Mutations in a minibinder designed against the antiterminator LoaP

The target was the antiterminator LoaP from Collinsella.

Target sequence: MSKGSWYVIQVTTGSERRFCSLIELLSPPGAVEECFSPRYATQIKKAGEWIDVQKPLLPGYVIVVSDRLDLVIRTLREIPEFTRLLKMGESFVPLAAEERARIEALSNNHTRCIDMSMGVIEHGRVVVQSGPLCGREAMIVSVNRHKNVAFVEFEICGRMVKTKVGLGIVNR

Starting minibinder: GPEDLTPAEKRYIIRQTIITLLALWKRYAEVQEQVDASDAIDKGKLAELAELDRQIQAGKALIAYVKQ

In silico complex, binder last:
């Protein structure tokens, strides 16, 4: 059973994986249970072929799982580049239980990736037939059929964040 | 061994190695992007990725050694 809270750390966009590697490398034993950049899977078209890709769910952010925030702060001080633990007001806060649960419910929690969903559009509404968005269509703000993404909103440390997850629409 | 290093020497080595790792990861990402953008196999770029990976692993090992 995981004992750590999920803390959100802002990093330079595009550096998410590198910062997870650094944090895990520099942390004392027991300080960091896990560090990850949540991702989503989709397909893009390259040279006439659909290829599988993964992209950051939260560009510019990583999640550190820890019950030793004091040691996490010390570890971040060793990194000579921008990092910022998210606050609410003056307090460093983890994700709320419902915020964490939403990410976990969508994710393969072995890979920390939200798999691509597949669906159809019926009577102007998205109906998801398979994948993590199945039964969660209310999360979908809009769809870009050409880019195989659904735009969704997450609450992260009390703020609504708009992002993308993979969704393919199969009907004509 | 790492017990022969002062705390200041350890911090210096770790900091310099982190700077090197960040540069290596940045270059790795650039070369990987070039490989992903091309339909052709570029053996030179693949060899560069392999060399960068070796250097990254060495830097990680050095930090682990110094911190033990």
């Amino acid at each position: 059973m995981s004992k750590g809270s999920w803390y959100v750390i802002q990093v330079t966009t595009g550096s998410e994986r590198r910062f997870c590697s650094l944090i895990e490398l520099l942390s004392p034993p027991g300080a960091v249970e896990e560090c990850f950049s949540p991702r989503y899977a989709t397909q893009i078209k390259k040279a006439g072929e659909w290829i599988d890709v993964q992209k950051p769910l939260l560009p510019g952010y990583v999640i550190v799982v820890s019950d030793r925030l004091d040691l996490v702060i010390r570890t971040l001080r060793e990194i000579p580049e921008f990092t910022r633990l998210l606050k609410m007001g003056e307090s460093f806060v983890p994700l709320a239980a419902e915020e964490r649960a939403r990410i976990e419910a969508l994710s393969n929690n072995h890979t920390r990736c939200i798999d691509m969903s597949m669906g159809v559009i019926e009577h102007g509404r998205v109906v998801v037939q398979s994948g993590p968005l199945c039964g969660r269509e209310a999360m979908i703000v809009s769809v870009n059929r050409h880019k195989n993404v659904a735009f969704v909103e997450f609450e992260i440390c009390g703020r609504m964040v708009k992002t993308k997850v993979g969704l393919g629409i199969v009907n004509r | 061994g790492p017990e022969d290093l002062t705390p200041a020497e350890k911090r210096y080595i770790i900091r310099q190695t982190i700077i090197t790792l960040l540069a290596l990861w940045k270059r790795y990402a650039e070369v990987q992007e070039q490989v992903d953008a091309s339909d052709a196999i570029d053996k030179g770029k693949l060899a560069e990725l392999a060399e960068l990976d070796r250097q990254i692993q060495a830097g990680k090992a050095l930090i682990a050694y110094v911190k033990q």

None of these binders was made or assayed, and all structures and effects on binding are computed predictions.

1. L21V was predicted to bind about as well as the starting design, which remained the parent sequence. Leucine 21, in the binder's first helix, had only grazed target L25, and the shorter valine made no lasting contact. Elsewhere, binder K60 gained a hydrogen bond to target S21, while binder I63 lost target L26 and binder K67 lost its salt bridge to target E78.

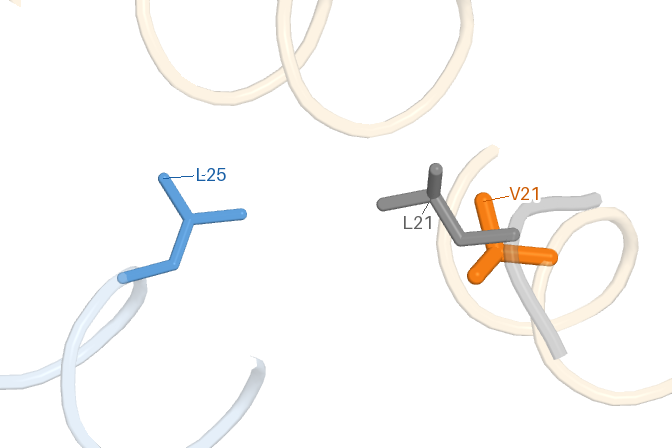
L21V beside target L25, with the old side chain in gray, the new one in orange and target residues in blue. The close-ups each come from a single predicted structure, whose polar contacts are dashed; the text goes by what most predictions agree on, which may be fewer bonds.

2. The variant A37Y+K67T was predicted to bind worse and was dropped. Binder A37 had lain at the edge of target K46, whereas K67, in the second helix, had leaned on target L26, hydrogen-bonded to its backbone and paired with target E78. The variant could not be placed reliably. Threonine lacks the reach and charge of lysine, but the bulky tyrosine may equally have been responsible.

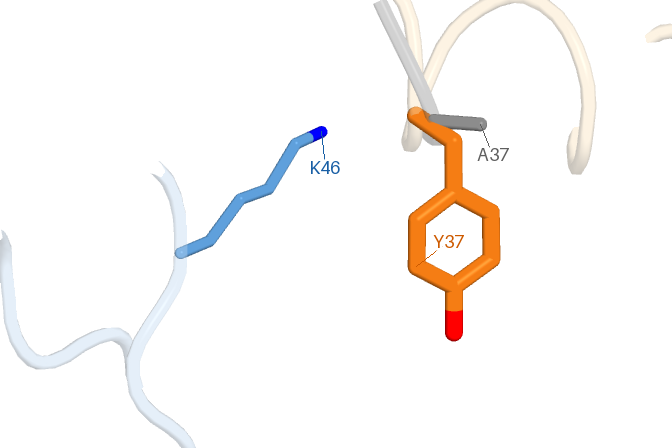
A37Y near target K46, with the variant superimposed on the parent's pose.

3. With R15Y+L21Q, the binder was predicted to bind worse, and the parent was retained. These first-helix positions had only brushed target P80 and L25, respectively. No dependable binding arrangement emerged, and such faint original contacts did not explain why.

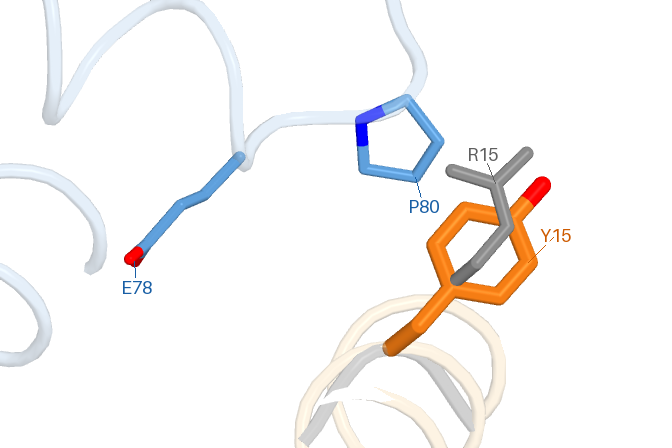
R15Y near target E78 and P80, with the variant superimposed on the parent's pose.

4. R15I was predicted to bind worse and was discarded. Exchanging the long, charged arginine near target P80 for a branched hydrocarbon left the binder's placement uncertain. Both variants lacking R15 had now fared poorly, suggesting that it mattered more than its marginal contact implied.

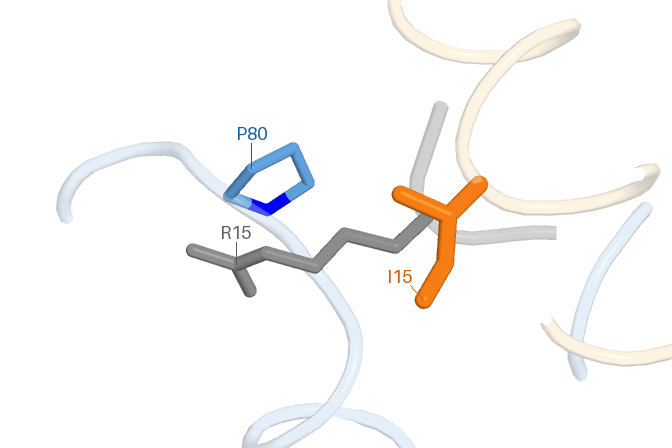
R15I beside target P80.

5. K60F was predicted to bind far better and became the parent sequence. In the second helix, lysine had rested against target L25, whereas phenylalanine lay against target S21 and L22, and the binder shifted. Binder I18 reached target I79, and binder W25 exchanged target S21 for S15 and F19. Binder L22 parted from target L22, and binder D36 lost a backbone hydrogen bond to target K46. An uncharged ring probably suited this leucine-rich surface better than lysine, although the repositioning may also have contributed.

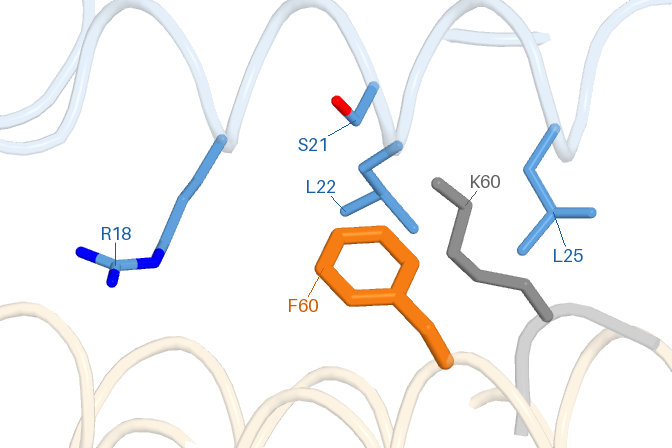
K60F with target R18, S21, L22 and L25.

6. The pair I18Q+W25F was predicted to bind far worse, so the K60F parent stood. Binder I18 had nestled among target L22, L26 and I79, while W25 had covered target S15, R18, F19 and L22. The variant had no trustworthy pose. Burying a polar amide among hydrocarbon side chains was a plausible cost, but this variant could not separate the two mutations.

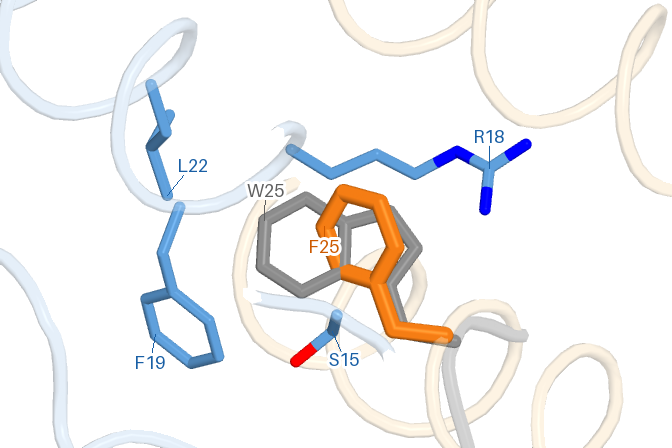
W25F with target S15, R18, F19 and L22, the variant being superimposed on the parent's pose.

7. On mutation Y28F, the binder was predicted to bind far worse, and the change was set aside. The first-helix ring still lay against target R18 without its hydroxyl, but binder I56 lost contact with that arginine. This small rearrangement did not readily account for so large an effect.

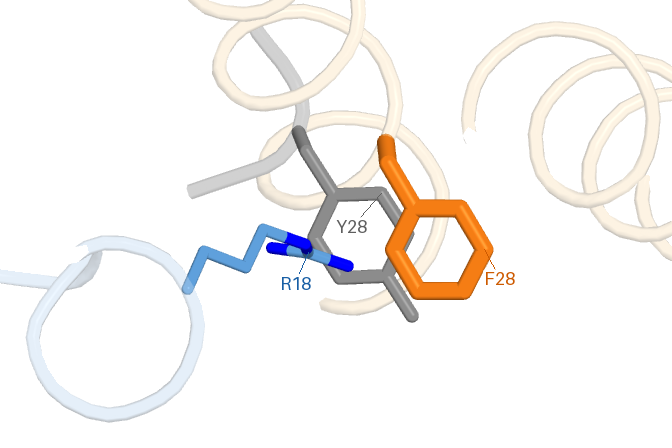
Y28F beside target R18.

8. F60Y left predicted binding essentially unchanged and was not adopted. Tyrosine preserved the contacts with target S21 and L22, added L25 and formed a hydrogen bond to the backbone of target R18. Binder I18 also reached target E78. The site evidently accommodated a hydroxyl, whose new bond may merely have repaid the cost of removing it from water.

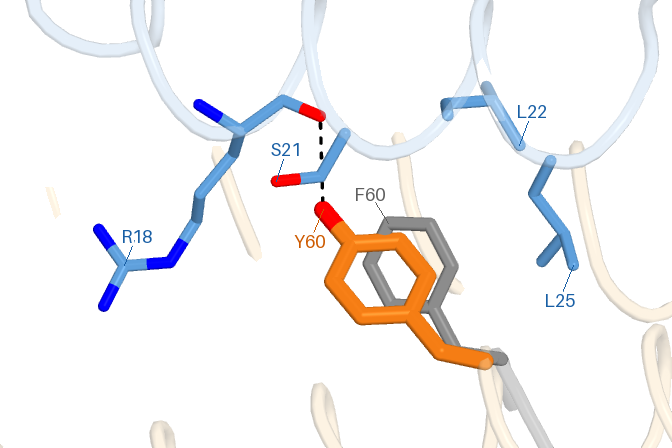
F60Y with target R18, S21, L22 and L25.

9. Y28I was predicted to bind worse, and the parent was kept. Tyrosine had lain against target R18, which isoleucine scarcely reached. A flat ring probably offered the arginine a better surface, but the larger loss with Y28F showed that a ring alone was insufficient in this parent.

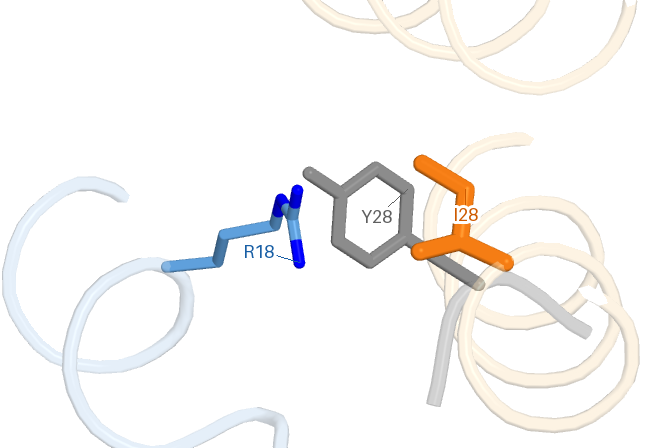
Y28I beside target R18.

10. W25F+Y28F was predicted to bind far better, and both mutations were carried forward with K60F. Binder F25 retained the tryptophan's contacts with target S15, R18, F19 and L22, and its backbone gained a hydrogen bond to S15. Binder F28 stayed against target R18. In addition, binder L22 reached target P80, and binder K67 bonded to the backbone of target L25. Since Y28F alone had been strongly unfavorable, its effect may have depended on the ring one helical turn away, with the smaller F25 perhaps allowing closer seating. W25F was never examined alone, so the gain belonged to the pair.

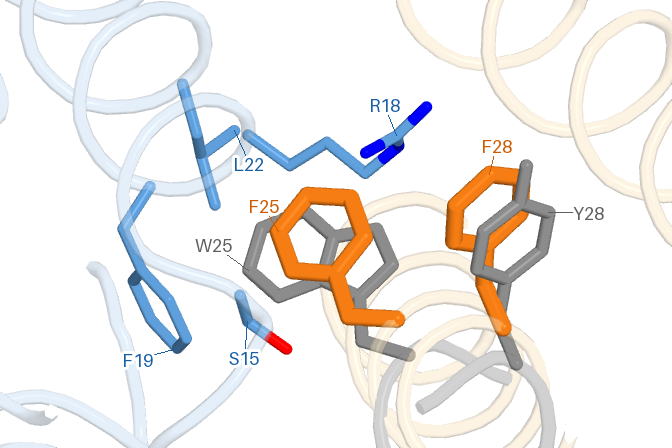
W25F+Y28F with target S15, R18, F19 and L22.

11. The variant F28W+F60N was predicted to bind much like the new parent, which was retained. Tryptophan kept a ring against target R18. Binder F60 had by now spanned target S21, L22 and L25, of which asparagine kept only L25. Binder I18 gained target E78, and binder L22 lost target E81. Either both mutations were tolerated or one offset the other, so a ring at position 60 was not indispensable in this setting.

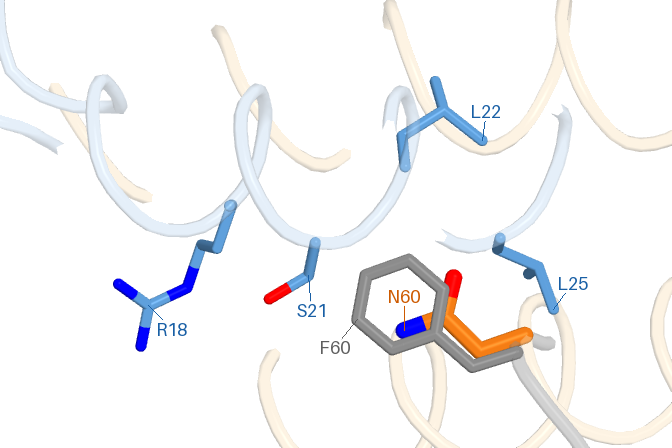
F60N with target R18, S21, L22 and L25.

12. I18M+F60L was predicted to bind worse and was not kept. Methionine extended the isoleucine's contacts to target E78 and P80, while leucine held target L22 and L25 but lost S21. Binder K67 settled against target L26 but lost its bond to the backbone of target L25, and binder L22 left target E81. The flexible methionine may have fitted less snugly despite its wider reach, although F60L could also have contributed.

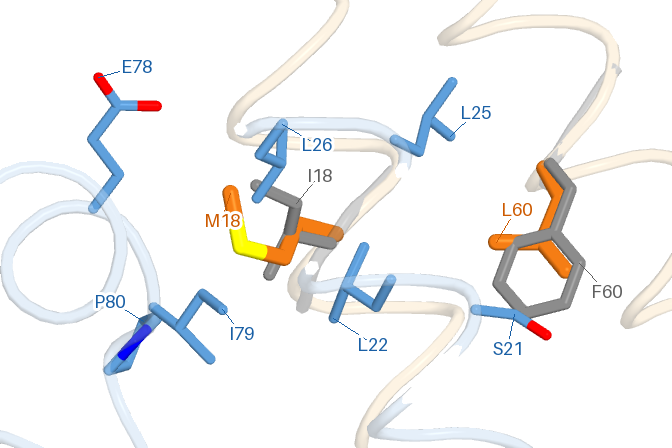
I18M+F60L with target S21, L22, L25, L26, E78, I79 and P80.

13. S38E made no appreciable difference to predicted binding, and the parent stood. This residue, in the loop between the binder's helices, hydrogen-bonded to target K46 through its backbone, which glutamate did equally. The added negative charge formed no salt bridge with the lysine.

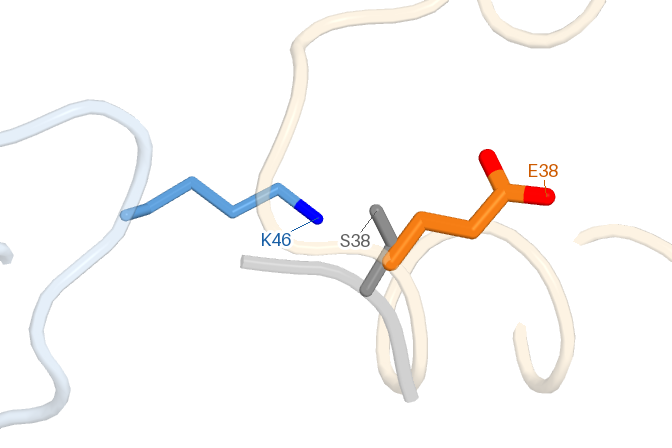
S38E beside target K46.

14. Carrying F25N+I41V, the binder was predicted to bind far worse, and both mutations were rejected. Asparagine touched only target R18, giving up the ring's contacts with target S15, F19 and L22 and the backbone bond to S15. In the loop, valine lost the isoleucine's contact with target A47. Binder L22 also left target F19, and binder K67 lost its bonds to the backbone of target L25 and L26. A small polar residue probably left the central site underfilled, though the loop mutation's share was unresolved.

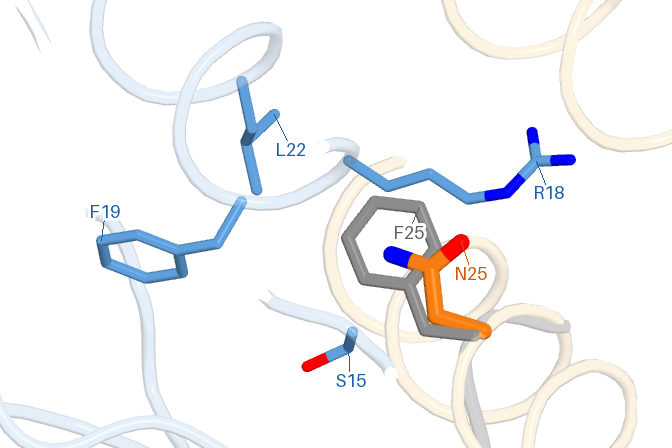
F25N with target S15, R18, F19 and L22.

15. L22H+F25L was predicted to bind far worse and was abandoned. Binder L22 had sat among target F19, I79, P80 and E81, whereas histidine lay against target E81 and F82 and bonded to the E81 backbone. Leucine 25 touched only target R18 and F82. Binder R15 gained a salt bridge to target E81 and binder F60 reached target R18, but binder I18 lost target L22 and binder K67 lost its bond to target L25. The new polar contacts apparently could not replace the disrupted hydrophobic packing.

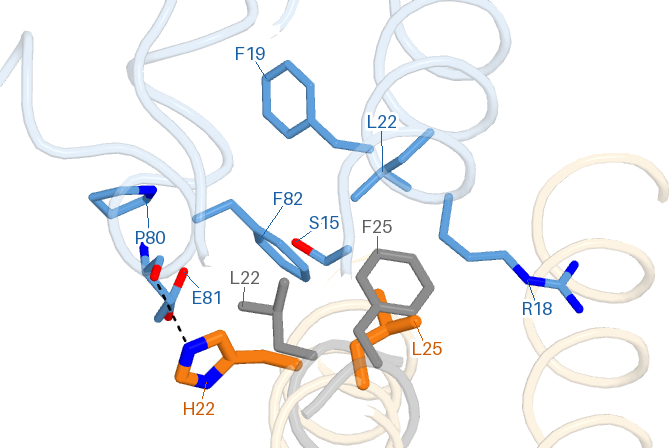
L22H+F25L with target S15, R18, F19, L22, P80, E81 and F82.

16. T20V was predicted to bind neither better nor worse, and the parent was unchanged. Neither threonine nor the similarly shaped valine made persistent contact with the target from this first-helix position, consistent with the neutral result.

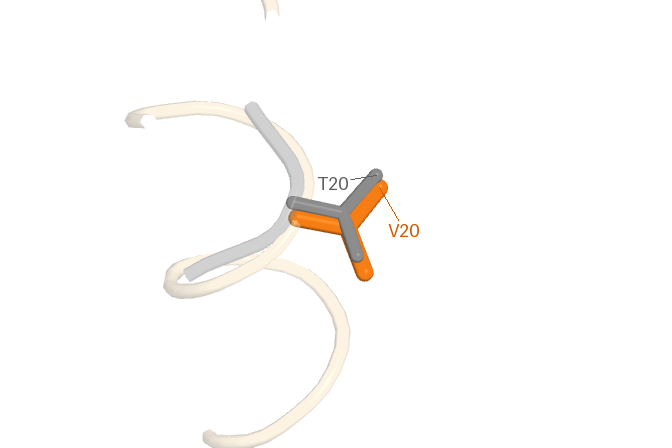
T20V, with no target residue near enough to be drawn.

17. D53Y was predicted to bind far worse and was discarded. The aspartate in the second helix had formed a salt bridge with target R18, while tyrosine found no stable partner. Binder I19 gained target E81, but binder I18 lost target L22, and binder L22 lost target I79 and P80. The charge pair probably both complemented the arginine and helped hold the hydrophobic residues in register.

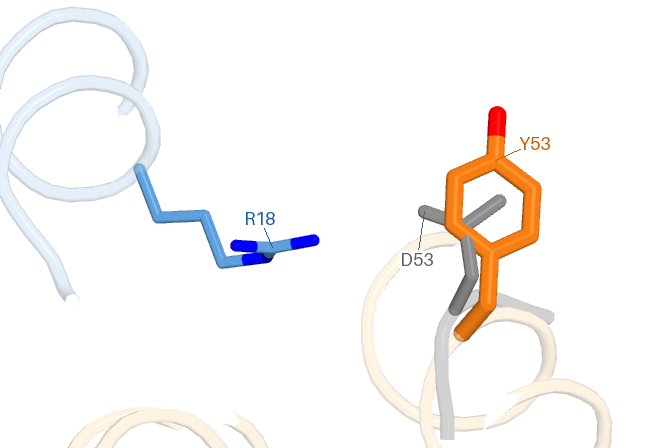
D53Y beside target R18.

18. For V35E+D36W, predicted binding was comparable to that of the parent, which was kept. At the end of the first helix, glutamate preserved the valine's backbone bond to target K46 and added a salt bridge to it. Binder D36 had only skimmed K46, whereas tryptophan spread over target I44, V53 and K55. The backbone of binder A40 also bonded to K46. These peripheral additions brought no net benefit, perhaps because they remained exposed to water.

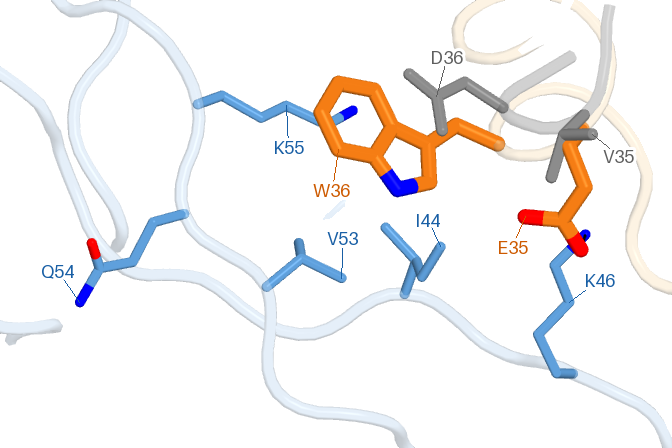
V35E+D36W with target I44, K46, V53, Q54 and K55.

19. I18W was predicted to bind far worse and was not retained. Tryptophan kept the contacts with target L22, L26 and I79 and added E78. However, binder L22 lost target P80, binder F25 lost its backbone bond to target S15, and binder K67 lost its bond to target L25. The large ring probably wedged the neighboring contacts apart.

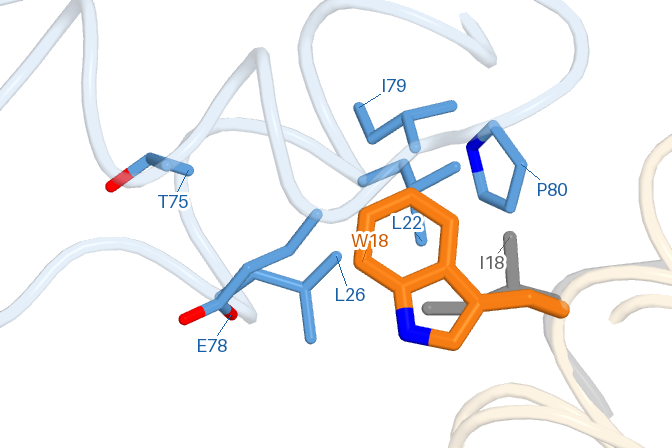
I18W with target L22, L26, T75, E78, I79 and P80.

The best design was that of variant 10, carrying W25F+Y28F+K60F. It was predicted to bind far better than the starting design, with a confidently modelled interface.

Final sequence: GPEDLTPAEKRYIIRQTIITLLALFKRFAEVQEQVDASDAIDKGKLAELAELDRQIQAGFALIAYVKQ

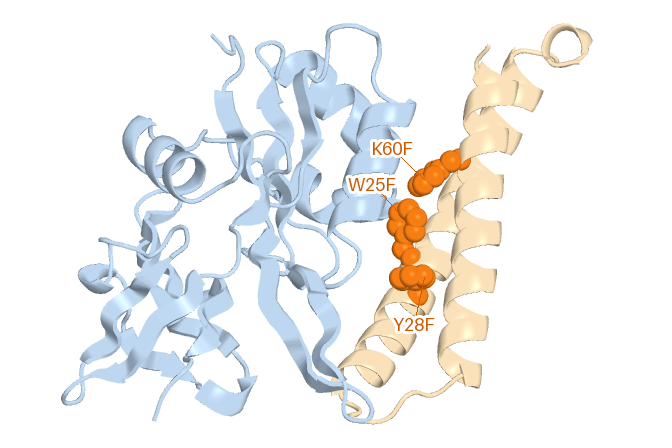
The final complex, with the target in pale blue, the binder in pale orange and side chains that differ from the start as orange spheres.

The predictions favored a closely fitted hydrophobic face against target F19, L22, L25, L26, I79 and P80. On the binder's first helix, this meant isoleucine at 18, leucine at 22 and phenylalanine at 25, the last together with phenylalanine at 28. On the second helix, phenylalanine at 60 was strongly preferred to lysine, with tyrosine comparable and asparagine tolerated alongside F28W. Target R18 was best served by an aromatic ring at binder position 28, the nearby I56 and an aspartate at 53. Binder K67 supplied hydrogen bonds to the target backbone at L25 and L26, and every variant without binder R15 fared worse.

The predictions argued against excess bulk at binder position 18, loss of the salt bridge at 53, and Y28F while tryptophan remained at 25. Polar residues at 18, 22 or 25 and leucine at 25 also appeared unfavorable, although these were seen only in paired mutations. Near target K46 and A47, the binder's hydrogen bonds came largely from its backbone, and added charge or bulk at 35, 36 and 38 gave no predicted advantage.